Mutating a nanobody against a Paenibacillus DUF1643 protein

This site asks a binder to handle charge, exposed backbone and nonpolar surface together. Three consecutive glutamates and a cysteine lie near a tyrosine, a valine and a proline, followed by a short helical stretch bearing another glutamate. Covering such polar groups displaces water, a cost that new interactions have to repay.

The target is a DUF1643 domain-containing protein from Paenibacillus, possibly one domain of it: MERNSRLLAILSWGGRTIIIEEILQVSARNIYDEEECCRYSLTRCWDSTKDKSTIIMFNPARVNPMPFRLGSTLSNIVSHLEKENVGSIEVVNLYPYVTDKKKSLPRSERKFNTKNFQYIKEAVNSSNIVVLFWGNDGIASRNPKFIKLLKENSEKLRCFRVTPKNCPDYIYGLSLKIHSLQKCTISENGDITIKN

The starting binder is a 116-residue nanobody: QVQLQESGGGLVQPGGSLRLSCAASGDISSFYLMGWYRQSPGKQRELVATIRNSGITNHVYSVKGRFTISRENAKNAWYLQMNSLKPEDTGVYYCHARLNDGSRSWGQGTQVTVSS

Computed backbone of the complex, before any changes:
């Protein structure tokens, strides 16, 4: 007399699953001066065993963003960097004063900031990849100390495209389908050129 | 040179309210950051609140929900509405501004005393 093997297979199959618990930790750090309304650094690490990327933007939009709310632009940059074996980012800015729009940056805050530069320098020197993403600029990105720092780290430099003014473009709607991270160089006067 | 003058300080009971005003001698549309600081006896001057020319405000943790900074460009003024006042809020309150040319200006201060 044969046992019902279909019922035993169903019970055996349905009675045991492979359950994997994986605990993943994300660290978040913001360095800001509440009194000056400046943010100097934003760090996110999701895999400390992988490479670190610096992202140099124009100015910060928020003083102390909620850890899980990077915004669509940074999230899209991270998607490109994950393809480069990157497990952490540090966001630094040409100008540290916090405002949500580039055109809202006061003229007196649009200058080379020595304190802010030390954060840029530390981030660049500790990173494997440096993404240039500030758009058009004629001041901080043209400073000799800033140019020297980037030339000393020339093999790390990446951008997505270059503006007609030879700046690393800011791209709204950055996507994996349309854009790719490209090697670039910086000239003696601060012009950015894609390396081919 | 821009000059700033505070008003509206005084003596108030705990739980009471005061409204501080800062009047500027110039057009505050040229200011990009306006603020209030305070100095309690025996302590360093500390930030209380800021307002940007965009209208975005910031309040330090100890005053969030109780104090509100605002501005009125037509009157060249900004304000600090202080509610639910505590004895710890006692001090001299200074208005402060950052101007587009990079200069900074301070008022002379107004006394706020919160005492039962």
């Amino acid at each position: 007399m044969e046992r019902n093997s279909r019922l035993l297979a169903i019970l055996s199959w349905g009675g045991r699953t492979i359950i994997i618990e994986e605990i993943l930790q994300v660290s978040a750090r913001n360095i800001y001066d509440e009194e000056e309304c400046c943010r100097y650094s934003l760090t996110r690490c999701w895999d400390s065993t992988k490479d670190k990327s610096t992202i140099i933007m124009f100015n910060p939009a928020r003083v102390n963003p909620m850890p899980f709310r990077l915004g669509s632009t940074l999230s899209n940059i991270v998607s490109h960097l994950e393809k480069e074996n990157v497990g952490s980012i540090e966001v630094v800015n040409l100008y540290p004063y916090v405002t949500d729009k580039k055109k809202s940056l006061p003229r007196s805050e649009r200058k080379f900031n020595t304190k802010n530069f030390q954060y840029i320098k530390e981030a660049v020197n500790s990173s494997n990849i440096v993404v240039l993403f500030w758009g058009n600029d004629g001041i901080a990105s043209r400073n000799p100390k800033f140019i020297k720092l980037l030339k000393e780290n020339s093999e790390k430099l990446r951008c997505f495209r270059v503006t007609p003014k030879n700046c690393p473009d800011y791209i709204y709607g950055l996507s994996l389908k349309i854009h790719s991270l490209q090697k670039c160089t910086i000239s003696e006067n601060g012009d950015i050129t894609i390396k081919n | 040179q821009v000059q700033l003058q505070e008003s509206g300080g005084g003596l108030v009971q705990p739980g009471g309210s005061l409204r501080l005003s800062c009047a500027a001698s110039g057009d505050i549309s040229s200011f990009y950051l306006m603020g209030w600081y305070r100095q309690s006896p025996g302590k360093q001057r500390e930030l209380v609140a800021t307002i940007r020319n965009s209208g975005i405000t910031n309040h330090v943790y100890s005053v969030k929900g109780r104090f509100t900074i605002s501005r009125e460009n037509a009157k060249n003024a900004w304000y600090l509405q202080m509610n639910s006042l505590k004895p710890e809020d006692t001090g001299v309150y200074y208005c402060h501004a950052r101007l587009n040319d990079g200069s900074r200006s301070w008022g002379q201060g107004t006394q706020v005393t919160v005492s039962s």

All structures here are modeled, and every effect on binding is a prediction drawn from them, not a measurement. Residues are numbered sequentially along each chain, not by an antibody scheme. Each step mutates the best design so far, called the reference.

At the start, binder Y32 in CDR1 lies against target Y97, P106 and E109, and its neighbor L33 meets target C37. The binder's framework residues Y37 and L47 cover the target's E34–E35 stretch, while its CDR2 supplies hydrogen bonds from R52 and N58. In CDR3, R98 and R104 pair with target glutamates and N100 holds target S108.

Step 1, L33W + G102N + R104Y, gives a large predicted loss. In the reference, L33 rests on target C37, G102 grazes target S108 and R104 forms a salt bridge with target E36. The variant cannot be placed reliably, so its contacts are unknown. Added bulk and a lost positive charge are both plausible causes.

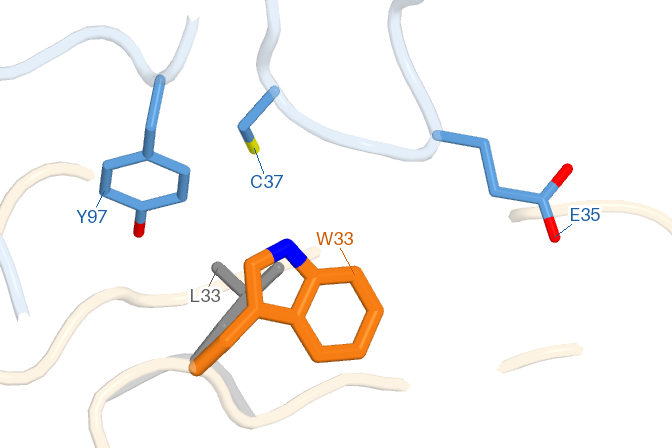
L33W laid onto the earlier pose near target E35, C37 and Y97, with the old side chain gray, the new one orange and target residues blue. In every panel, a dashed line is a polar contact in that particular model; the text follows the consensus of the predictions, so the two can differ.

Step 2, L33I + N100D, is predicted to bind worse. Isoleucine changes the shape presented to target C37. Aspartate replaces an asparagine whose backbone hydrogen-bonds to target S108, bringing negative charge close to an acidic surface. That charge may be unwelcome, but the pose is uncertain and the two mutations are not separated.

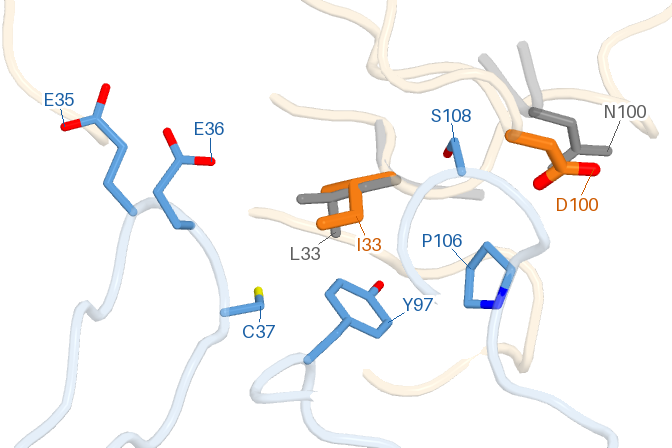
L33I + N100D laid onto the earlier pose, with target E35, E36, C37, Y97, P106 and S108.

In step 3, R52M is predicted to be deleterious. This CDR2 arginine donates a hydrogen bond to the backbone of target V98, which methionine's side chain cannot do. No dependable pose emerges, and the likely reading is that this reference gets too little in return for the lost bond.

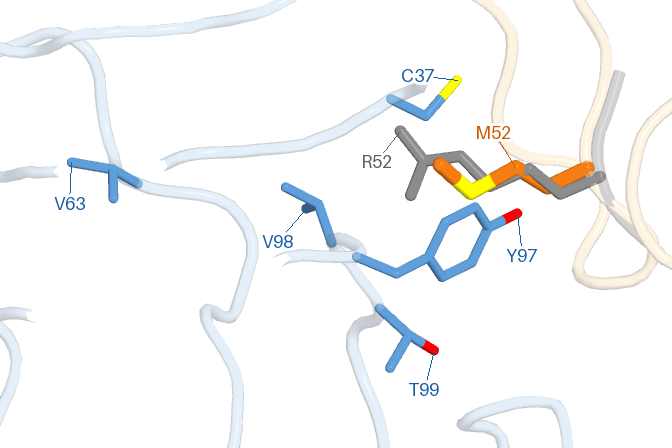
R52M with target C37, V63, Y97, V98 and T99.

Step 4 is Y32F, and predicted binding is much weaker. Binder Y32 combines ring contacts to target Y97, P106 and E109 with hydrogen bonds to S108 and E109. Phenylalanine removes only the hydroxyl, yet the model no longer settles on a placement. This suggests that the hydroxyl helps anchor the binder.

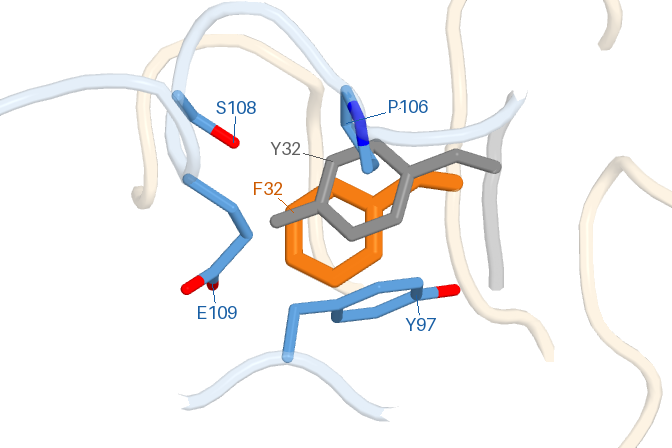
Y32F with target Y97, P106, S108 and E109.

Step 5, T50N + N100Q, is predicted to be advantageous. In CDR2, T50 only brushes target C37, whereas N50 hydrogen-bonds to the backbone of target E34. In CDR3, Q100 keeps the backbone bonds to target S108 and, being one methylene longer, also lies against P106 and bonds to the backbone of R107. Binder R98 gains a bond to the backbone of target E35 as well. Neutral amides seem suited to exposed backbone, though either mutation could carry the gain. Both enter the reference.

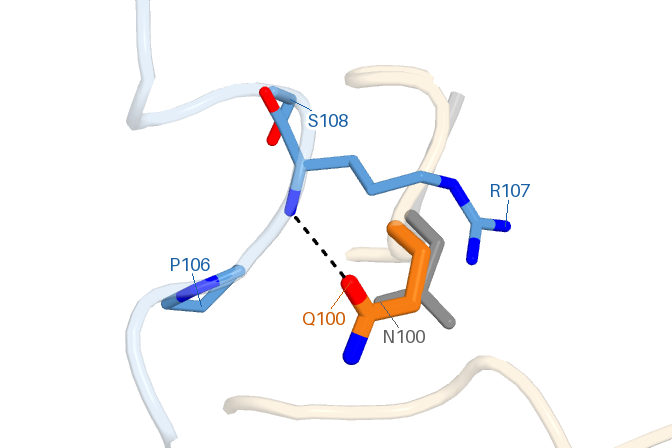
N100Q with target P106, R107 and S108.

Step 6, R52W + L99I, is predicted to be strongly damaging. Binder R52 now touches target C37 as well as bonding to V98, while CDR3 residue L99 has only marginal contact with target S108. The new pose is unresolved. A rigid indole may fit poorly where a flexible chain lay, or branching at 99 may disturb the loop.

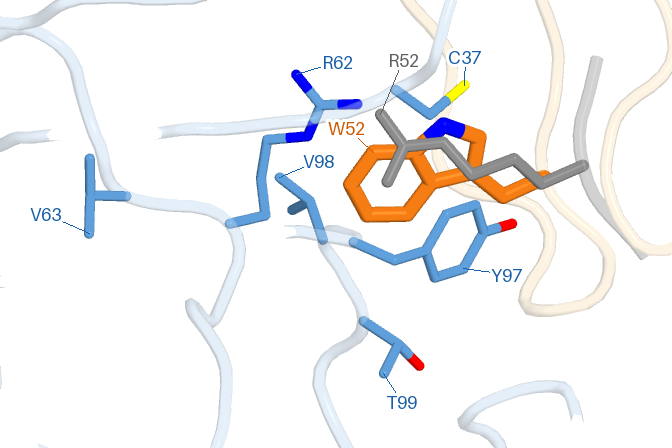
R52W with target C37, R62, V63, Y97, V98 and T99.

With L33Y, step 7 brings a large predicted loss. Leucine makes a compact nonpolar contact with target C37, and the tyrosine variant has no trustworthy placement. The space beside the cysteine may be too tight for a ring.

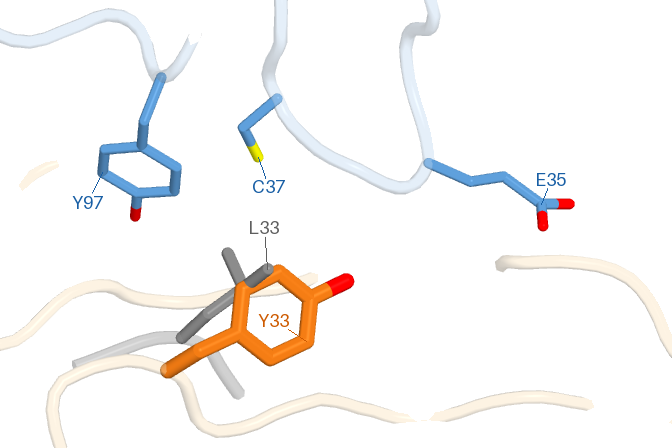
L33Y with target E35, C37 and Y97.

Step 8, M34E + N50T + Q100N, is predicted to bind far worse. The two reversions give up the residues that reach the backbone of target E34 and R107, and the pose becomes uncertain. Binder M34 has no steady target contact, but this position usually points into a nanobody's core, so a glutamate there could additionally upset the support for CDR1.

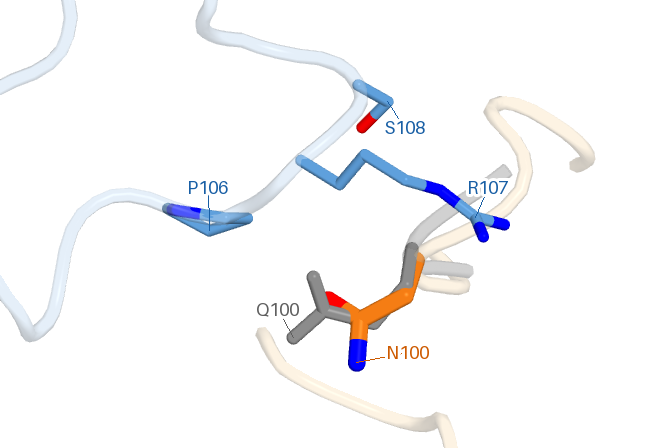
Q100N with target P106, R107 and S108.

For step 9, Y32P + R104S, predicted binding is far weaker. Proline removes both ring and hydroxyl from binder position 32 and constrains the CDR1 backbone. Serine cannot replace the salt bridge from R104 to target E36. Either loss could explain why no clear complex forms in the model.

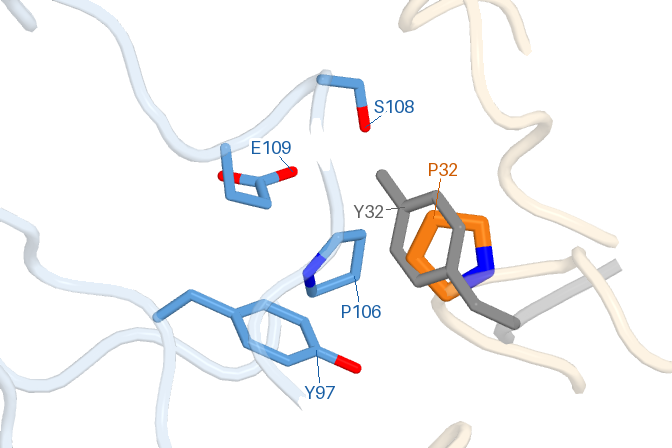
Y32P with target Y97, P106, S108 and E109.

Step 10, G102N alone, is predicted to be deleterious. The glycine's light touch on target S108 disappears, asparagine finds no steady partner, and the binder shifts. Binder Y32 leaves target Y97 and P106 and loses its bond to S108, instead contacting and hydrogen-bonding to E36, while binder L33 picks up target E35. Glycine may permit a CDR3 shape that keeps the original arrangement in place.

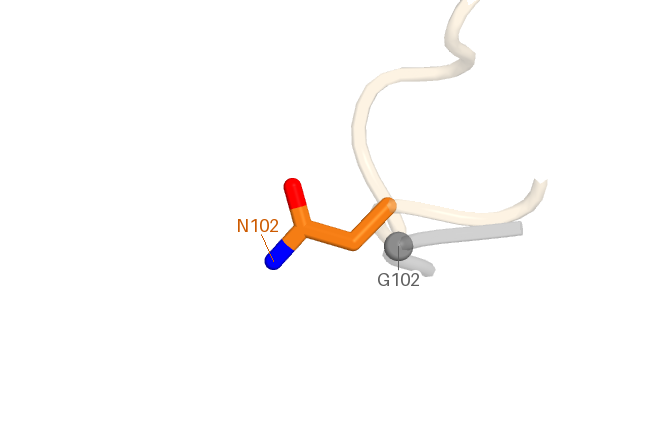
G102N, with the old binder laid onto the new pose and no target residue close enough to draw.

Step 11, L33F, is predicted to be highly damaging. The leucine contact with target C37 gives way to an undetermined pose. Phenylalanine has no hydroxyl and fares as tyrosine does, which points to ring size or shape, more than polarity, as the problem.

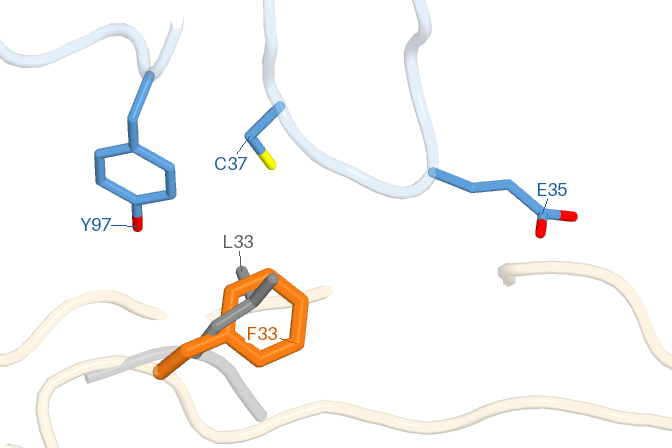
L33F with target E35, C37 and Y97.

In step 12, Y32H produces a large predicted loss. Histidine is aromatic and can hydrogen-bond, but it is shorter than tyrosine, and the variant is not convincingly placed. Taken with Y32F, this suggests that the position needs both a ring against target Y97 and P106 and a polar tip that reaches S108 and E109.

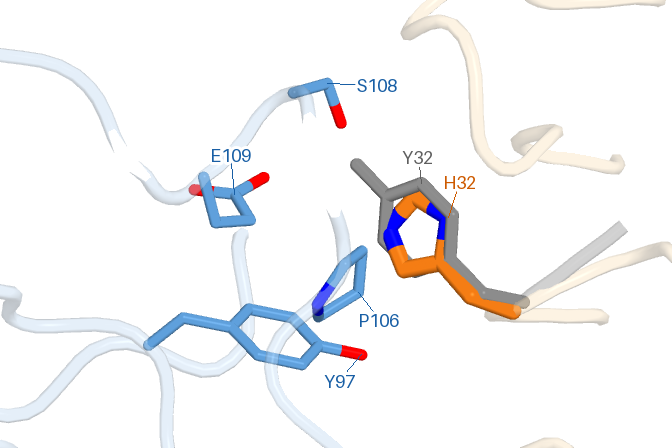
Y32H with target Y97, P106, S108 and E109.

Step 13, R98K, yields a predicted gain. Lysine keeps both CDR3 salt bridges, to target E36 and E109, while giving up arginine's close contact with E36 and its bond to the E35 backbone. The contacts alone do not explain the improvement, although a slimmer cation may sit more easily between the glutamates. K98 is carried forward.

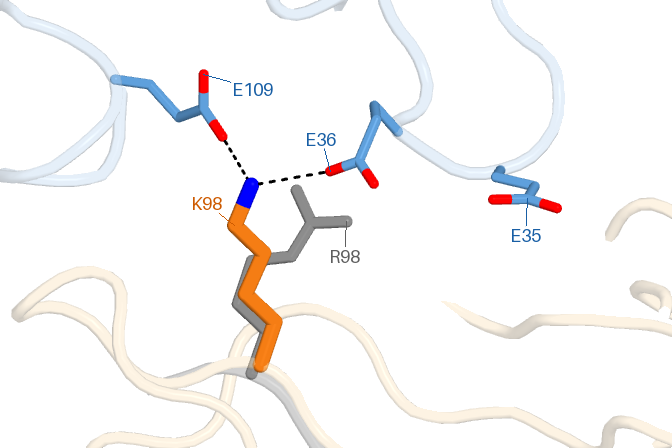
R98K with target E35, E36 and E109.

Step 14, N50Q + K98R + G102D, is predicted to bind much worse. It lengthens the amide that bonds to the target E34 backbone, restores the less favored arginine, and puts an acid in place of the glycine near target S108. With no reliable pose the effects cannot be divided, but the result is consistent with the earlier sensitivity at 102.

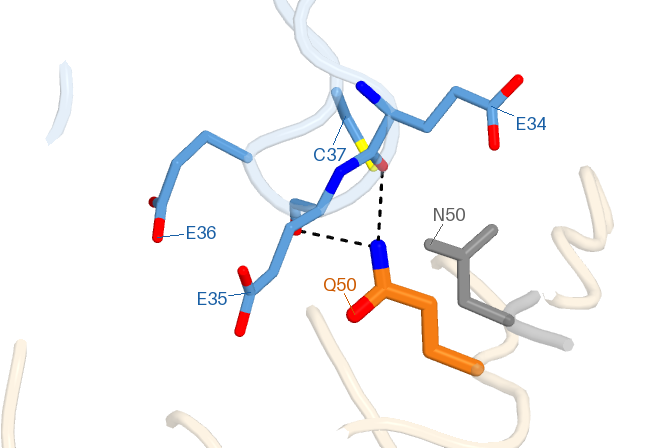
N50Q with target E34, E35, E36 and C37.

Step 15 is D101L, and predicted binding is far weaker. Both side chains at this CDR3 position only skim target R107 and S108. Elsewhere, binder R52 gains contact with target Y97, but binder Y37 loses target E35 and Q100 loses its bond to the R107 backbone. These modest changes do not fully account for so large a loss. Aspartate may help shape the loop or complement the nearby target arginine.

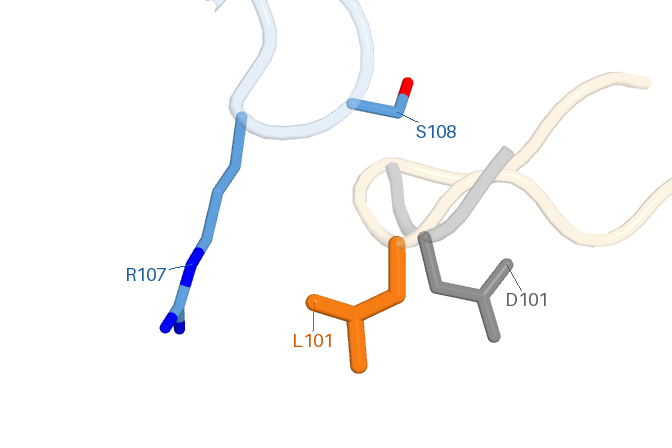
D101L with target R107 and S108.

Step 16, L33I + R52M + I56L, is predicted to be beneficial. Where L33 met only target C37, I33 contacts E36, C37 and Y97. M52 keeps contact with C37 and trades the V98 hydrogen bond for contact with Y97. Position 56 in CDR2 has no steady target contact before or after, and binder N58 lets go of target E34. L33I and R52M each appeared in an earlier predicted loss, so context matters. Together they may form one nonpolar surface over C37 and Y97, though I56L or the intervening mutations could also contribute. All three are kept.

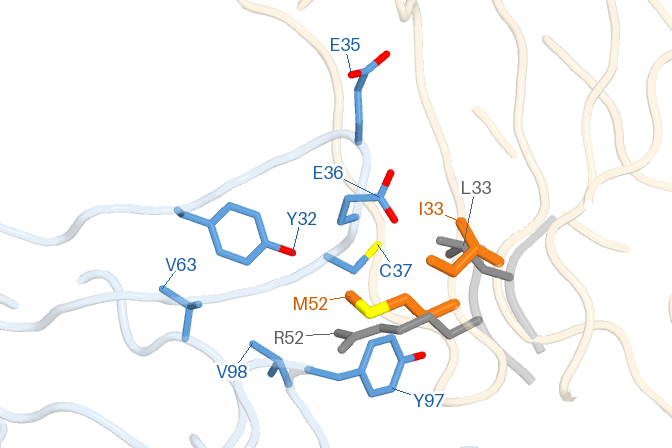
L33I + R52M with target Y32, E35, E36, C37, V63, Y97 and V98.

This variant is the best overall. It carries L33I + T50N + R52M + I56L + R98K + N100Q, has a confidently modeled interface, and is predicted to bind far better than the start.

Its sequence is: QVQLQESGGGLVQPGGSLRLSCAASGDISSFYIMGWYRQSPGKQRELVANIMNSGLTNHVYSVKGRFTISRENAKNAWYLQMNSLKPEDTGVYYCHAKLQDGSRSWGQGTQVTVSS

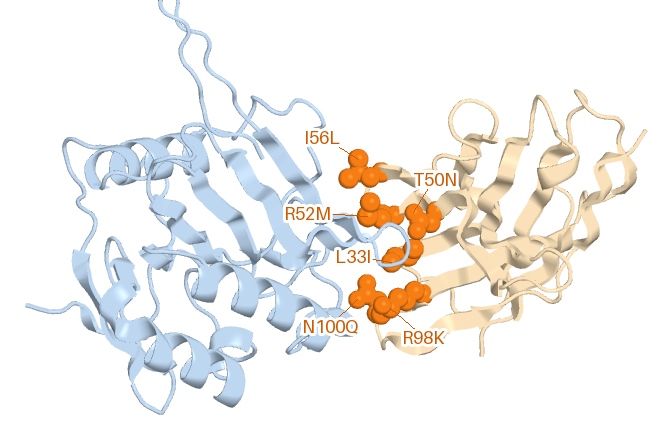
The final complex, with the target pale blue, the binder pale orange and side chains that differ from the start as orange spheres.

For this target, the predictions favor tyrosine at binder position 32, with its ring against target Y97 and P106 and hydrogen bonds to S108 and E109. They favor positive charge at the glutamates, with binder K98 bridging target E36 and E109 and R104 also pairing with E36. Neutral amides at 50 and 100 suit the target backbone at E34 and R107–S108, while binder L47 covers target E34 and E35. Over target C37 and Y97 they favor nonaromatic, nonpolar side chains, I33 and M52, with methionine supported only in that final combination.

The predictions argue against rings at binder position 33, against replacing Y32 even with close relatives, and against introducing M52 alone into the starting design. They also favor leaving D101 and G102 in place, since both hardly touch the target yet each single replacement tried weakens predicted binding.